Substitutions in an antibody Fv against a bacterial host attachment protein

The site on the bacterial protein required for attachment to host cells posed a mixed chemical problem. Its strands, helices and loops set nonpolar side chains among charged ones, so a binder had to cover greasy surface without leaving polar groups buried and unpaired. All structures and changes in binding described here were computed from predicted interfaces, and none was measured.

Target sequence: MTAWVLVADASRARIFSADKSFSELQELQDFAHPESRLHEQSMQSDRPGRVFDSAGDGRHAMGKENPPKKHEATRFAKTLCEHINMGRARGDFEKLYIIAAPAFLGELRQGMNPTTQKAVVEEVSKNLATQSVEEIRAQLPQFL

Starting Fv: VH: QVQLVQSGAEVKKPGSSVKVSCKASGGTYNNLFISWVRQAPGQGLEWMGGIYLKFGDANYAQKFQGRVTITADESSAYMELSSLRSEDTAVYYCATNLSRLNASYFDYWGQGTLVTVSS VL: DIQMTQSPSTLSASVGDRVTITCRASQNVHIALAWYQQKPGKAPNLLIYKIDELQTGVPSRFSGSGSGTEFTLTISSLQPDDLATYYCQQSFSGLTFGQGTKVEVK

In silico complex, binder last:
């Protein structure tokens, strides 16, 4: 059985594959979504006060601080899930492991279809997107 | 909490086969990984192989490749060792990990099954 | 295969003593290192995983340390209940156990 390992945060992701014989991970694909940082930077530079003291209503202030960042993370998660859902439908993997930052893991769960969700063996709530292959592998079961 | 209950002790002749069962109870999800570990008298622990109950794919230690067959049903795993020799006299344990973060470490063990191979 | 070598093979110590058991791997196992306790006539019990993470329900007198190829299990104050054989286990490549360390309490 072929396994895929998705390692992701809101701005980058890496997909690895492994067969059942030994646990060597082969990197298949690398994704980048730098817009998650650019939107937050742009929001701070062009709209002073709206981010920090806008509307005086805590609900409105919270909404303005969060929506652009969360929107880009949701968009990135949907892109990743489209890729993963298609891979599952093609039979490119039978088992899926997910290592993702806590908030982003929730976004990924929402974008996976039921067939892909059934293939998930384990979810690790950690941001390891920039870690070495060896460090990533150490967080996973010996037999993928 | 899960419990692993194994089948009873067996006495076998050289050249025969033995099949040991391991039943998981206590209500975990169906992606449980059950491993088989043996211990010869006065010796250490030796991993033989394991199986994901959900997927039914088995993994074997190189030493046992070709002599061991691990199978599973919904709640049980089975280990069959063929072409038995006196060196195969051992206690055979099944073991698993219920924590999704620590699937390579065994936090639950069966009681063990003594298999004696004697001529 | 990654070989795991424990030392000492046996040790005898008094109640209250600090006990250390060493495990050497034939190659780097990263954080994929666990320790087990096995009492006579019983199945092994997990003590420590990921080098230094204490399993739930294990007394705090047990601790793990090390990195790469060298690892140590420490019992800060030996108790009569600690009469057992201790095994290290790697899970980086395959699954292999050390040969065991028998701890006898005087």
């Amino acid at each position: 059985m072929t396994a895929w390992v998705l390692v992701a945060d809101a701005s980058r992701a890496r997909i690895f594959s492994a067969d059942k014989s030994f646990s060597e991970l082969q990197e298949l694909q690398d994704f980048a979504h730098p817009e998650s940082r650019l939107h937050e930077q742009s929001m701070q530079s062009d709209r002073p006060g709206r981010v920090f003291d806008s509307a005086g209503d805590g609900r409105h202030a919270m909404g303005k601080e969060n929506p652009p960042k969360k929107h880009e993370a949701t968009r990135f998660a949907k892109t990743l899930c489209e890729h993963i859902n298609m891979g599952r439908a093609r039979g490119d993997f039978e088992k899926l492991y997910i290592i993702a930052a806590p908030a982003f893991l929730g976004e990924l769960r929402q974008g996976m279809n039921p067939t892909t969700q059934k293939a998930v063996v384990e979810e690790v709530s950690k941001n390891l997107a920039t870690q070495s292959v060896e460090e990533i592998r150490a967080q996973l079961p010996q037999f993928l | 909490q899960v419990q692993l209950v194994q089948s009873g002790a067996e006495v076998k002749k050289p050249g025969s086969s033995v099949k040991v069962s391991c039943k998981a109870s206590g209500g975990t999800y169906n992606n449980l990984f059950i491993s088989w570990v043996r211990q010869a008298p006065g010796q250490g622990l030796e991993w033989m192989g394991g199986i994901y109950l959900k997927f039914g794919d088995a993994n074997y230690a190189q030493k046992f490749q070709g002599r061991v067959t691990i199978t599973a049903d919904e709640s049980s795993a089975y280990m069959e060792l063929s072409s038995l020799r006196s060196e195969d006299t051992a206690v055979y344990y099944c073991a698993t990990n219920l924590s999704r973060l620590n699937a390579s470490y065994f936090d639950y063990w069966g009681q063990g099954t003594l298999v004696t191979v004697s001529s | 295969d990654i070989q795991m070598t424990q030392s000492p093979s046996t040790l005898s110590a008094s109640v209250g003593d600090r006990v250390t058991i060493t495990c050497r791997a034939s190659q780097n196992v990263h954080i994929a290192l666990a320790w087990y306790q096995q009492k006579p006539g019983k199945a092994p019990n997990l003590l420590i995983y990921k080098i230094d993470e204490l399993q739930t329900g294990v007394p705090s007198r047990f601790s793990g340390s090390g990195s790469g190829t060298e690892f140590t299990l420490t019992i800060s104050s030996l108790q009569p209940d600690d009469l057992a054989t201790y095994y290290c286990q790697q899970s980086f490549s395959g699954l292999t156990f050390g040969q065991g360390t028998k701890v006898e309490v005087k």

Numbering ran sequentially along each chain, with H: and L: marking the binder's heavy and light chains and target residues left unprefixed. Each design was made from the current lead, initially the starting Fv, and its substitutions were carried forward only if it became the new lead.

Design 1 changed Y to P at position H:52 and K to R at position L:50. Neither original residue had assignable contacts, because the starting Fv could not be reliably placed on the target. The modelled interaction got weaker. Placement remained uncertain, leaving no structural explanation.

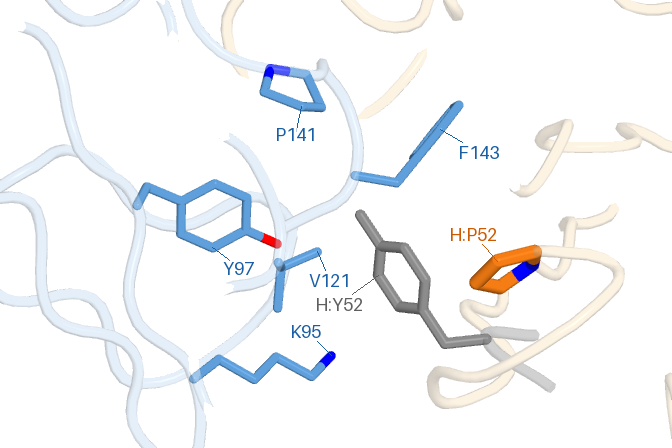
Y to P at position H:52 near Y97 and F143, with the old side chain gray, the new one orange and target residues blue. Only one of the repeated predictions is pictured each time, with dashes for its possible hydrogen bonds; only those that persist from model to model count as bonds in the text.

Design 2, from the same unplaced start, changed Y to H at position H:52, S to R at position H:99 and H to Y at position L:30. The modelled interaction got stronger, making this the current lead. In the now defined complex, H:H52 hydrogen-bonded to the F143 backbone, H:R99 grazed E122 and L:Y30 rested against E134. Any of the three could have helped.

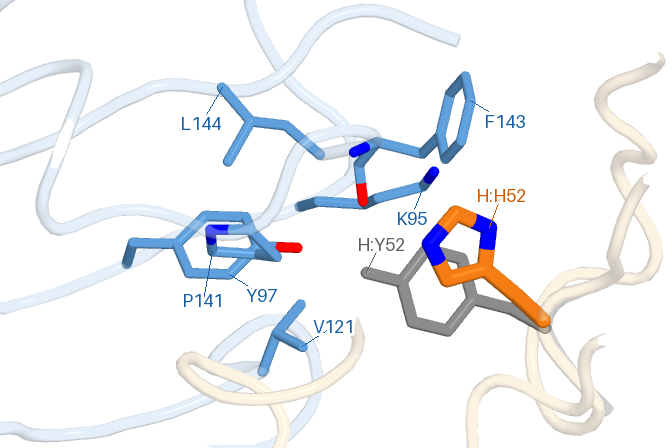
Y to H at position H:52, with target Y97, F143 and L144.

Design 3 changed N to I at position H:59, which lay against F143, and R to N at position H:99, which grazed E122. The modelled interaction became far weaker. No dependable binding arrangement remained, and the two effects could not be separated.

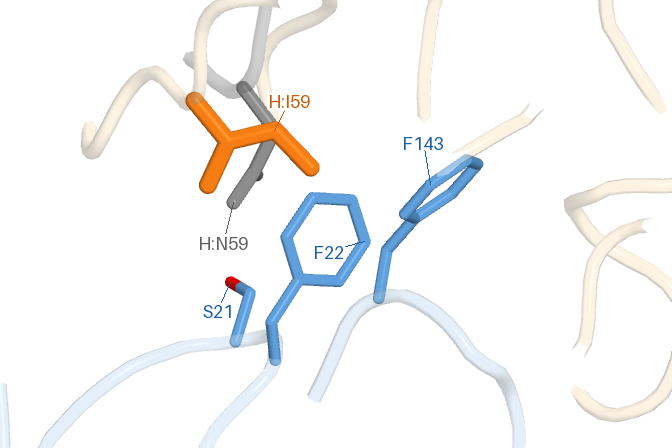
N to I at position H:59, with target S21, F22 and F143.

Design 4 changed F to Y at position L:92, where the ring covered A138. A stronger modelled interaction made it the current lead. Tyrosine covered the same residue, so the contacts did not explain the gain, although a hydroxyl may have suited this polar helix.

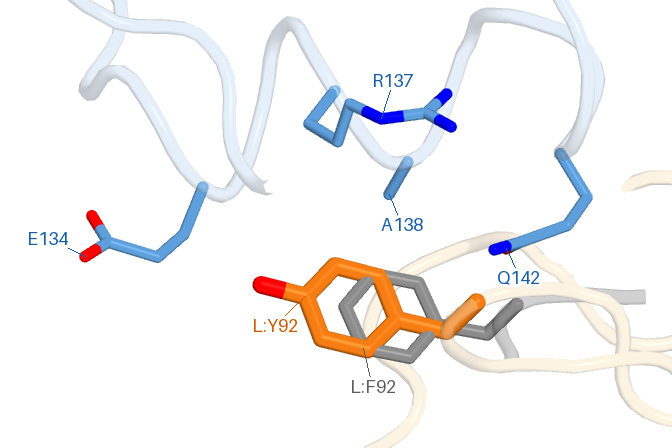
F to Y at position L:92, with target E134, R137 and A138.

In design 5, D to V at position H:57 accompanied I to Y at position L:31. The aspartate had touched M1 and formed a salt bridge with K95, while the isoleucine met A138. The modelled interaction weakened sharply, and the Fv lost its defined position. Removing the charge pair or crowding the helix could have been responsible.

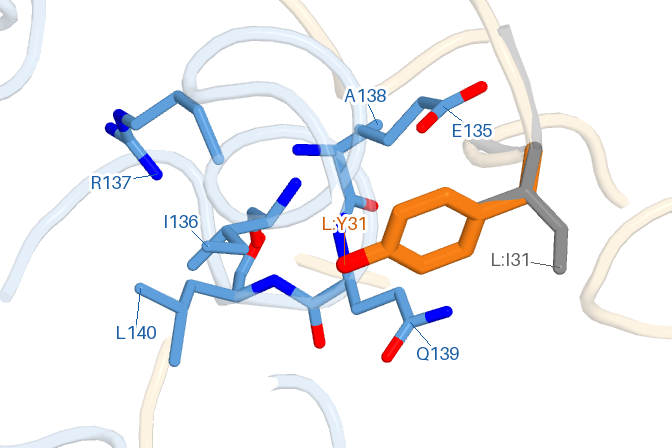
I to Y at position L:31, overlaid on the earlier design's pose beside target E135, A138 and Q139.

Design 6 changed L to T at position H:101, S to R at position L:91 and Y to S at position L:92. The leucine had nestled among Y97, E122, V124, L140 and P141, the serine brushed Q142, and the tyrosine covered A138. The modelled interaction was much weaker, with no reliable placement. Lost nonpolar bulk was a plausible cause, though no substitution was isolated.

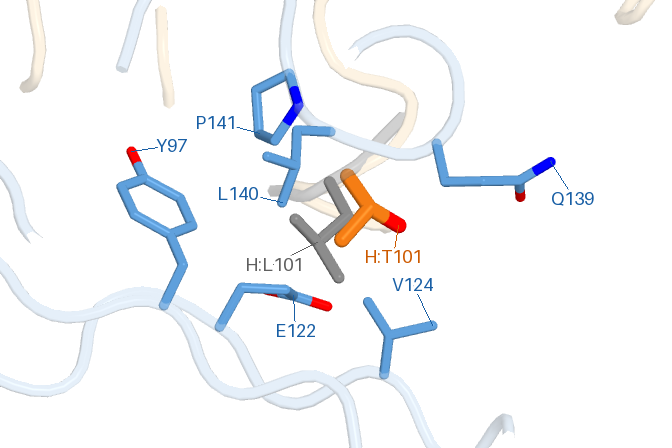
L to T at position H:101, with target Y97, V124, L140 and P141.

Design 7 reverted H to Y at position H:52, where the current lead's histidine hydrogen-bonded to the L144 backbone. This alone made the modelled interaction far weaker and the complex uncertain. The smaller imidazole probably fitted against the target's terminal backbone in a way tyrosine could not.

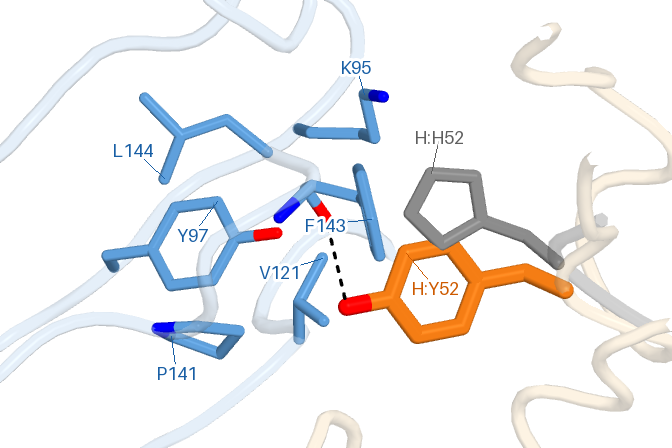
H to Y at position H:52, with target P141, F143 and L144.

Design 8 changed Y to Q at position L:30, whose ring lay across E134 and A138. The modelled interaction weakened. Glutamine found no lasting partner, and the contacts of L:I31 with A138 and H:L101 with Y97 disappeared, suggesting that the ring helped seat the Fv.

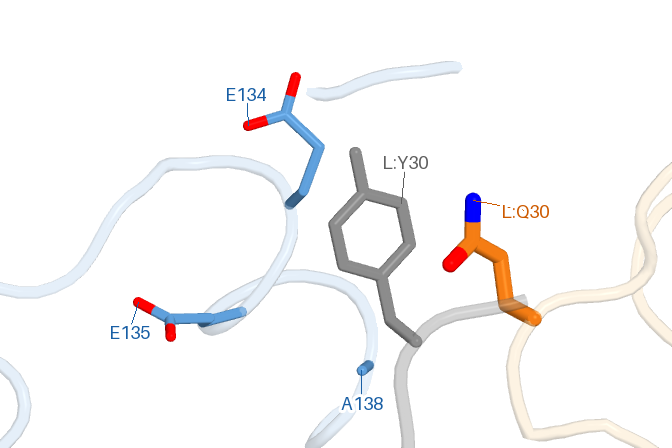
Y to Q at position L:30, with target E134, E135 and A138.

Design 9 changed F to K at position H:33 and I to E at position L:31, which had touched F143 and A138, respectively. The modelled interaction got weaker despite new polar contacts. H:K33 still touched F143 and hydrogen-bonded to its backbone and to Y97, while L:E31 bonded to Q139. These bonds may not have repaid the cost of stripping water from charged groups.

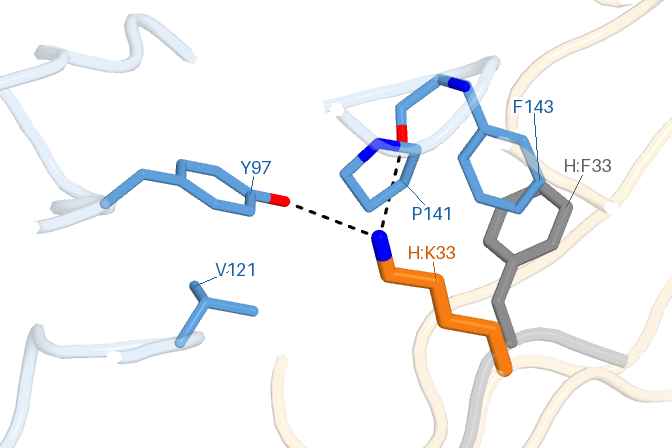
F to K at position H:33, with target Y97 and F143.

Design 10 combined F to P at position H:33, L to F at position H:101 and S to G at position H:104. The old residues had met F143, the patch around V124 and L140, and, faintly, Q142. A weaker modelled interaction resulted. H:P33 and H:G104 kept their partners, but H:F101, although bonded through its backbone to E122, lost Y97, L140 and P141. The rigid ring perhaps fitted that patch poorly.

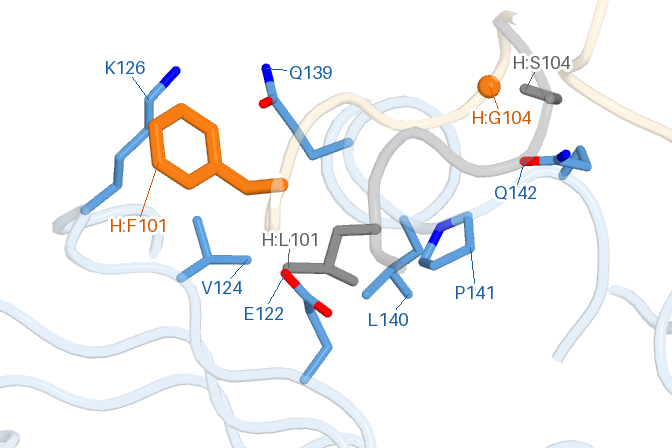
L to F at position H:101 and S to G at position H:104, with target E122, V124 and Q142.

Design 11 changed R to Y at position H:100, which leaned on Y97, V121 and E122. The modelled interaction was essentially unchanged, and the current lead stayed. Tyrosine kept those contacts, reached P141 and hydrogen-bonded to Y97 and the F143 backbone. Losses elsewhere, including the bond from H:K54 to the K118 backbone, may have offset these gains.

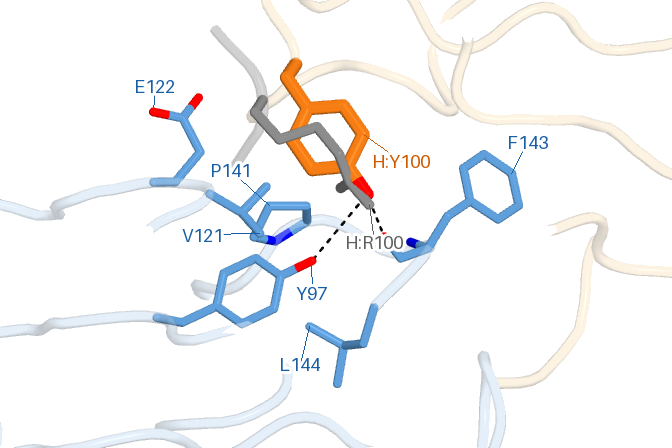
R to Y at position H:100, with target Y97, V121, E122 and F143.

Design 12 changed S to F at position H:104, A to T at position L:32 and K to S at position L:50. The first two had skimmed Q142 and A138, and the lysine sat near the like-charged K126. The modelled interaction grew far weaker, leaving no trustworthy complex. Crowding by the larger side chains possibly outweighed any relief of repulsion.

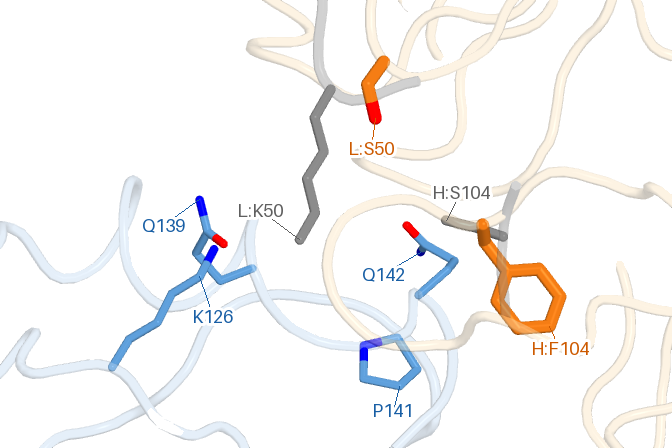
S to F at position H:104 and K to S at position L:50, with target K126 and Q142.

Design 13 changed Y to L at position H:105, which had no persistent target contact. The modelled interaction weakened greatly, and the binding geometry became uncertain. Contacts offered no explanation, but the tyrosine may have supported its loop or the pairing of the two chains.

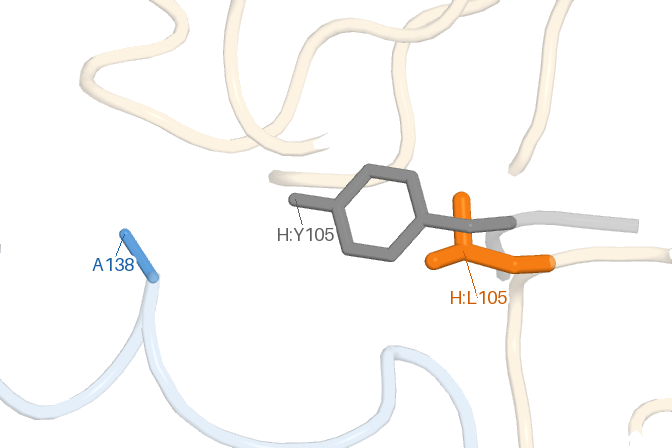
Y to L at position H:105, with target A138.

Design 14 changed S to K at position L:91, which only brushed Q142. The modelled interaction strengthened, giving a new lead. Lysine hydrogen-bonded to the backbones of A138 and L140, probably because it could reach carbonyls exposed at the helix end. Elsewhere, the H:L101 backbone bonded to E122, and H:S104 bonded to the Q142 backbone.

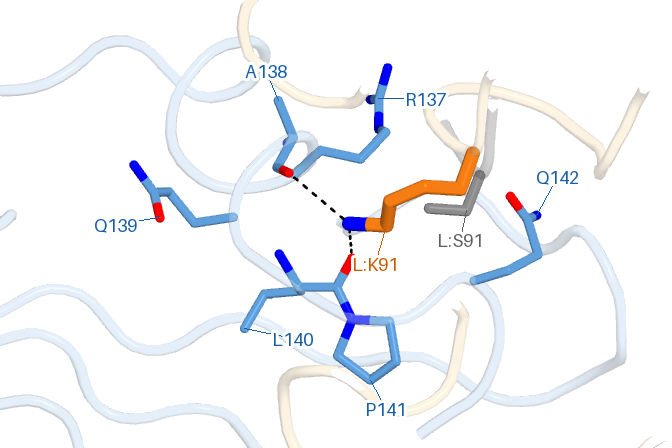
S to K at position L:91, with target A138, L140 and Q142.

Design 15 changed K to R at position H:54 and R to P at position H:100. The lysine had grazed K118, while the arginine touched E122 and hydrogen-bonded to Y97 and the F143 backbone. The modelled interaction got stronger, and both substitutions were kept. H:R54 bonded to the K118 and V120 backbones, and H:P100 lay against V121 and E122. The extra hydrogen-bond donors of H:R54, a stiffer loop, or both may have contributed.

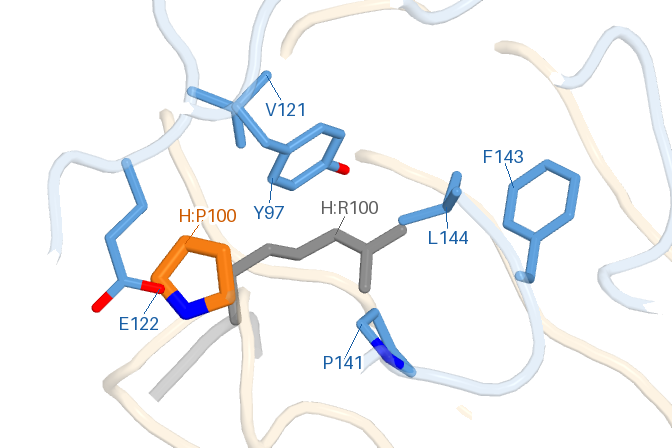
R to P at position H:100, with target Y97, V121 and E122.

Design 16 changed S to V at position H:104, which bonded to the Q142 backbone, and Y to R at position L:30, which covered E134, E135 and A138. A much weaker modelled interaction followed. Valine touched F143 but lost the hydrogen bond, and arginine held no stable contact. Both losses plausibly mattered.

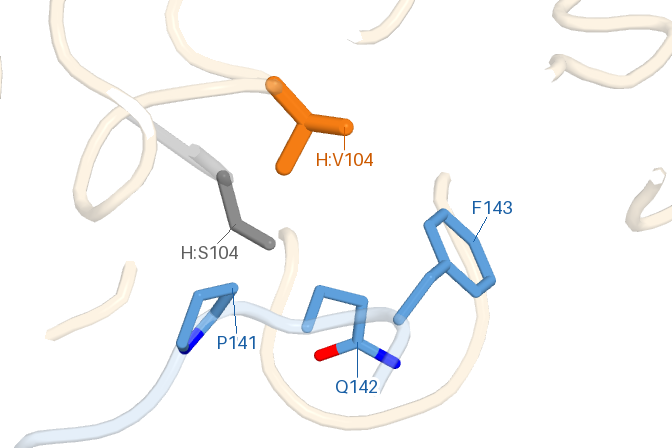
S to V at position H:104, with target P141, Q142 and F143.

Design 17 changed L to I at position H:101, which contacted Y97, I99, E122, V124 and L140. The modelled interaction became stronger, and this design took the lead. Isoleucine kept the bond from its backbone to E122 and traded Y97 and I99 for P141. Its branching near the backbone may have fitted the patch better.

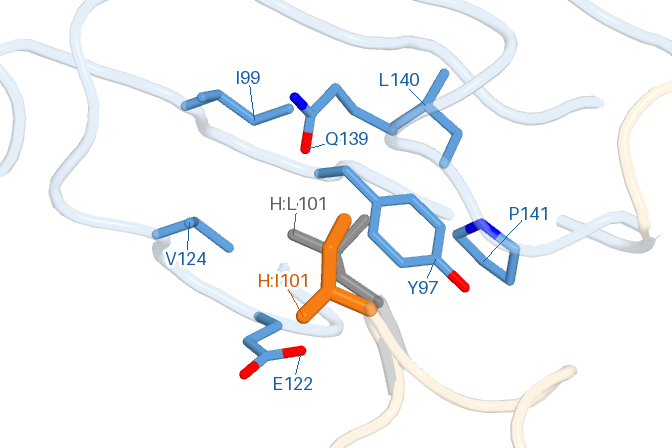
L to I at position H:101, with target E122, V124, L140 and P141.

Design 17 was the best overall, with a confidently predicted interface and a far stronger modelled interaction than the start. It carried the new residues H:H52, H:R54, H:R99, H:P100, H:I101, L:Y30, L:K91 and L:Y92.

Final Fv: VH: QVQLVQSGAEVKKPGSSVKVSCKASGGTYNNLFISWVRQAPGQGLEWMGGIHLRFGDANYAQKFQGRVTITADESSAYMELSSLRSEDTAVYYCATNLRPINASYFDYWGQGTLVTVSS VL: DIQMTQSPSTLSASVGDRVTITCRASQNVYIALAWYQQKPGKAPNLLIYKIDELQTGVPSRFSGSGSGTEFTLTISSLQPDDLATYYCQQKYSGLTFGQGTKVEVK

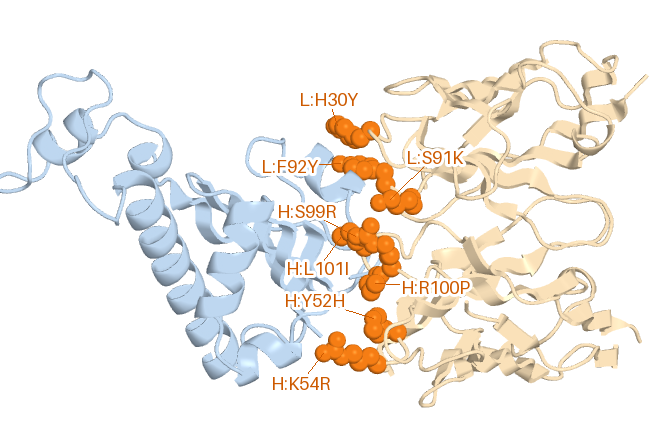
The final complex, with the target pale blue, the binder pale orange and side chains differing from the start as orange spheres.

Overall, the predictions favored a branched aliphatic residue at H:101 against V124, L140 and P141, phenylalanine at H:33 against F143, and tyrosines at L:30 and L:92 over the helix around A138. They also favored histidine at H:52 and hydrogen-bond donors that reached target backbone, most clearly L:K91, with H:R54 and H:S104 supported only by combined substitutions. H:D57 and H:R99 paired with the opposite charges of K95 and E122, while H:100 accepted varied side chains. The predictions disfavored replacing H:Y105, along with combinations that put charges at the nonpolar positions H:33 and L:31 or enlarged H:104.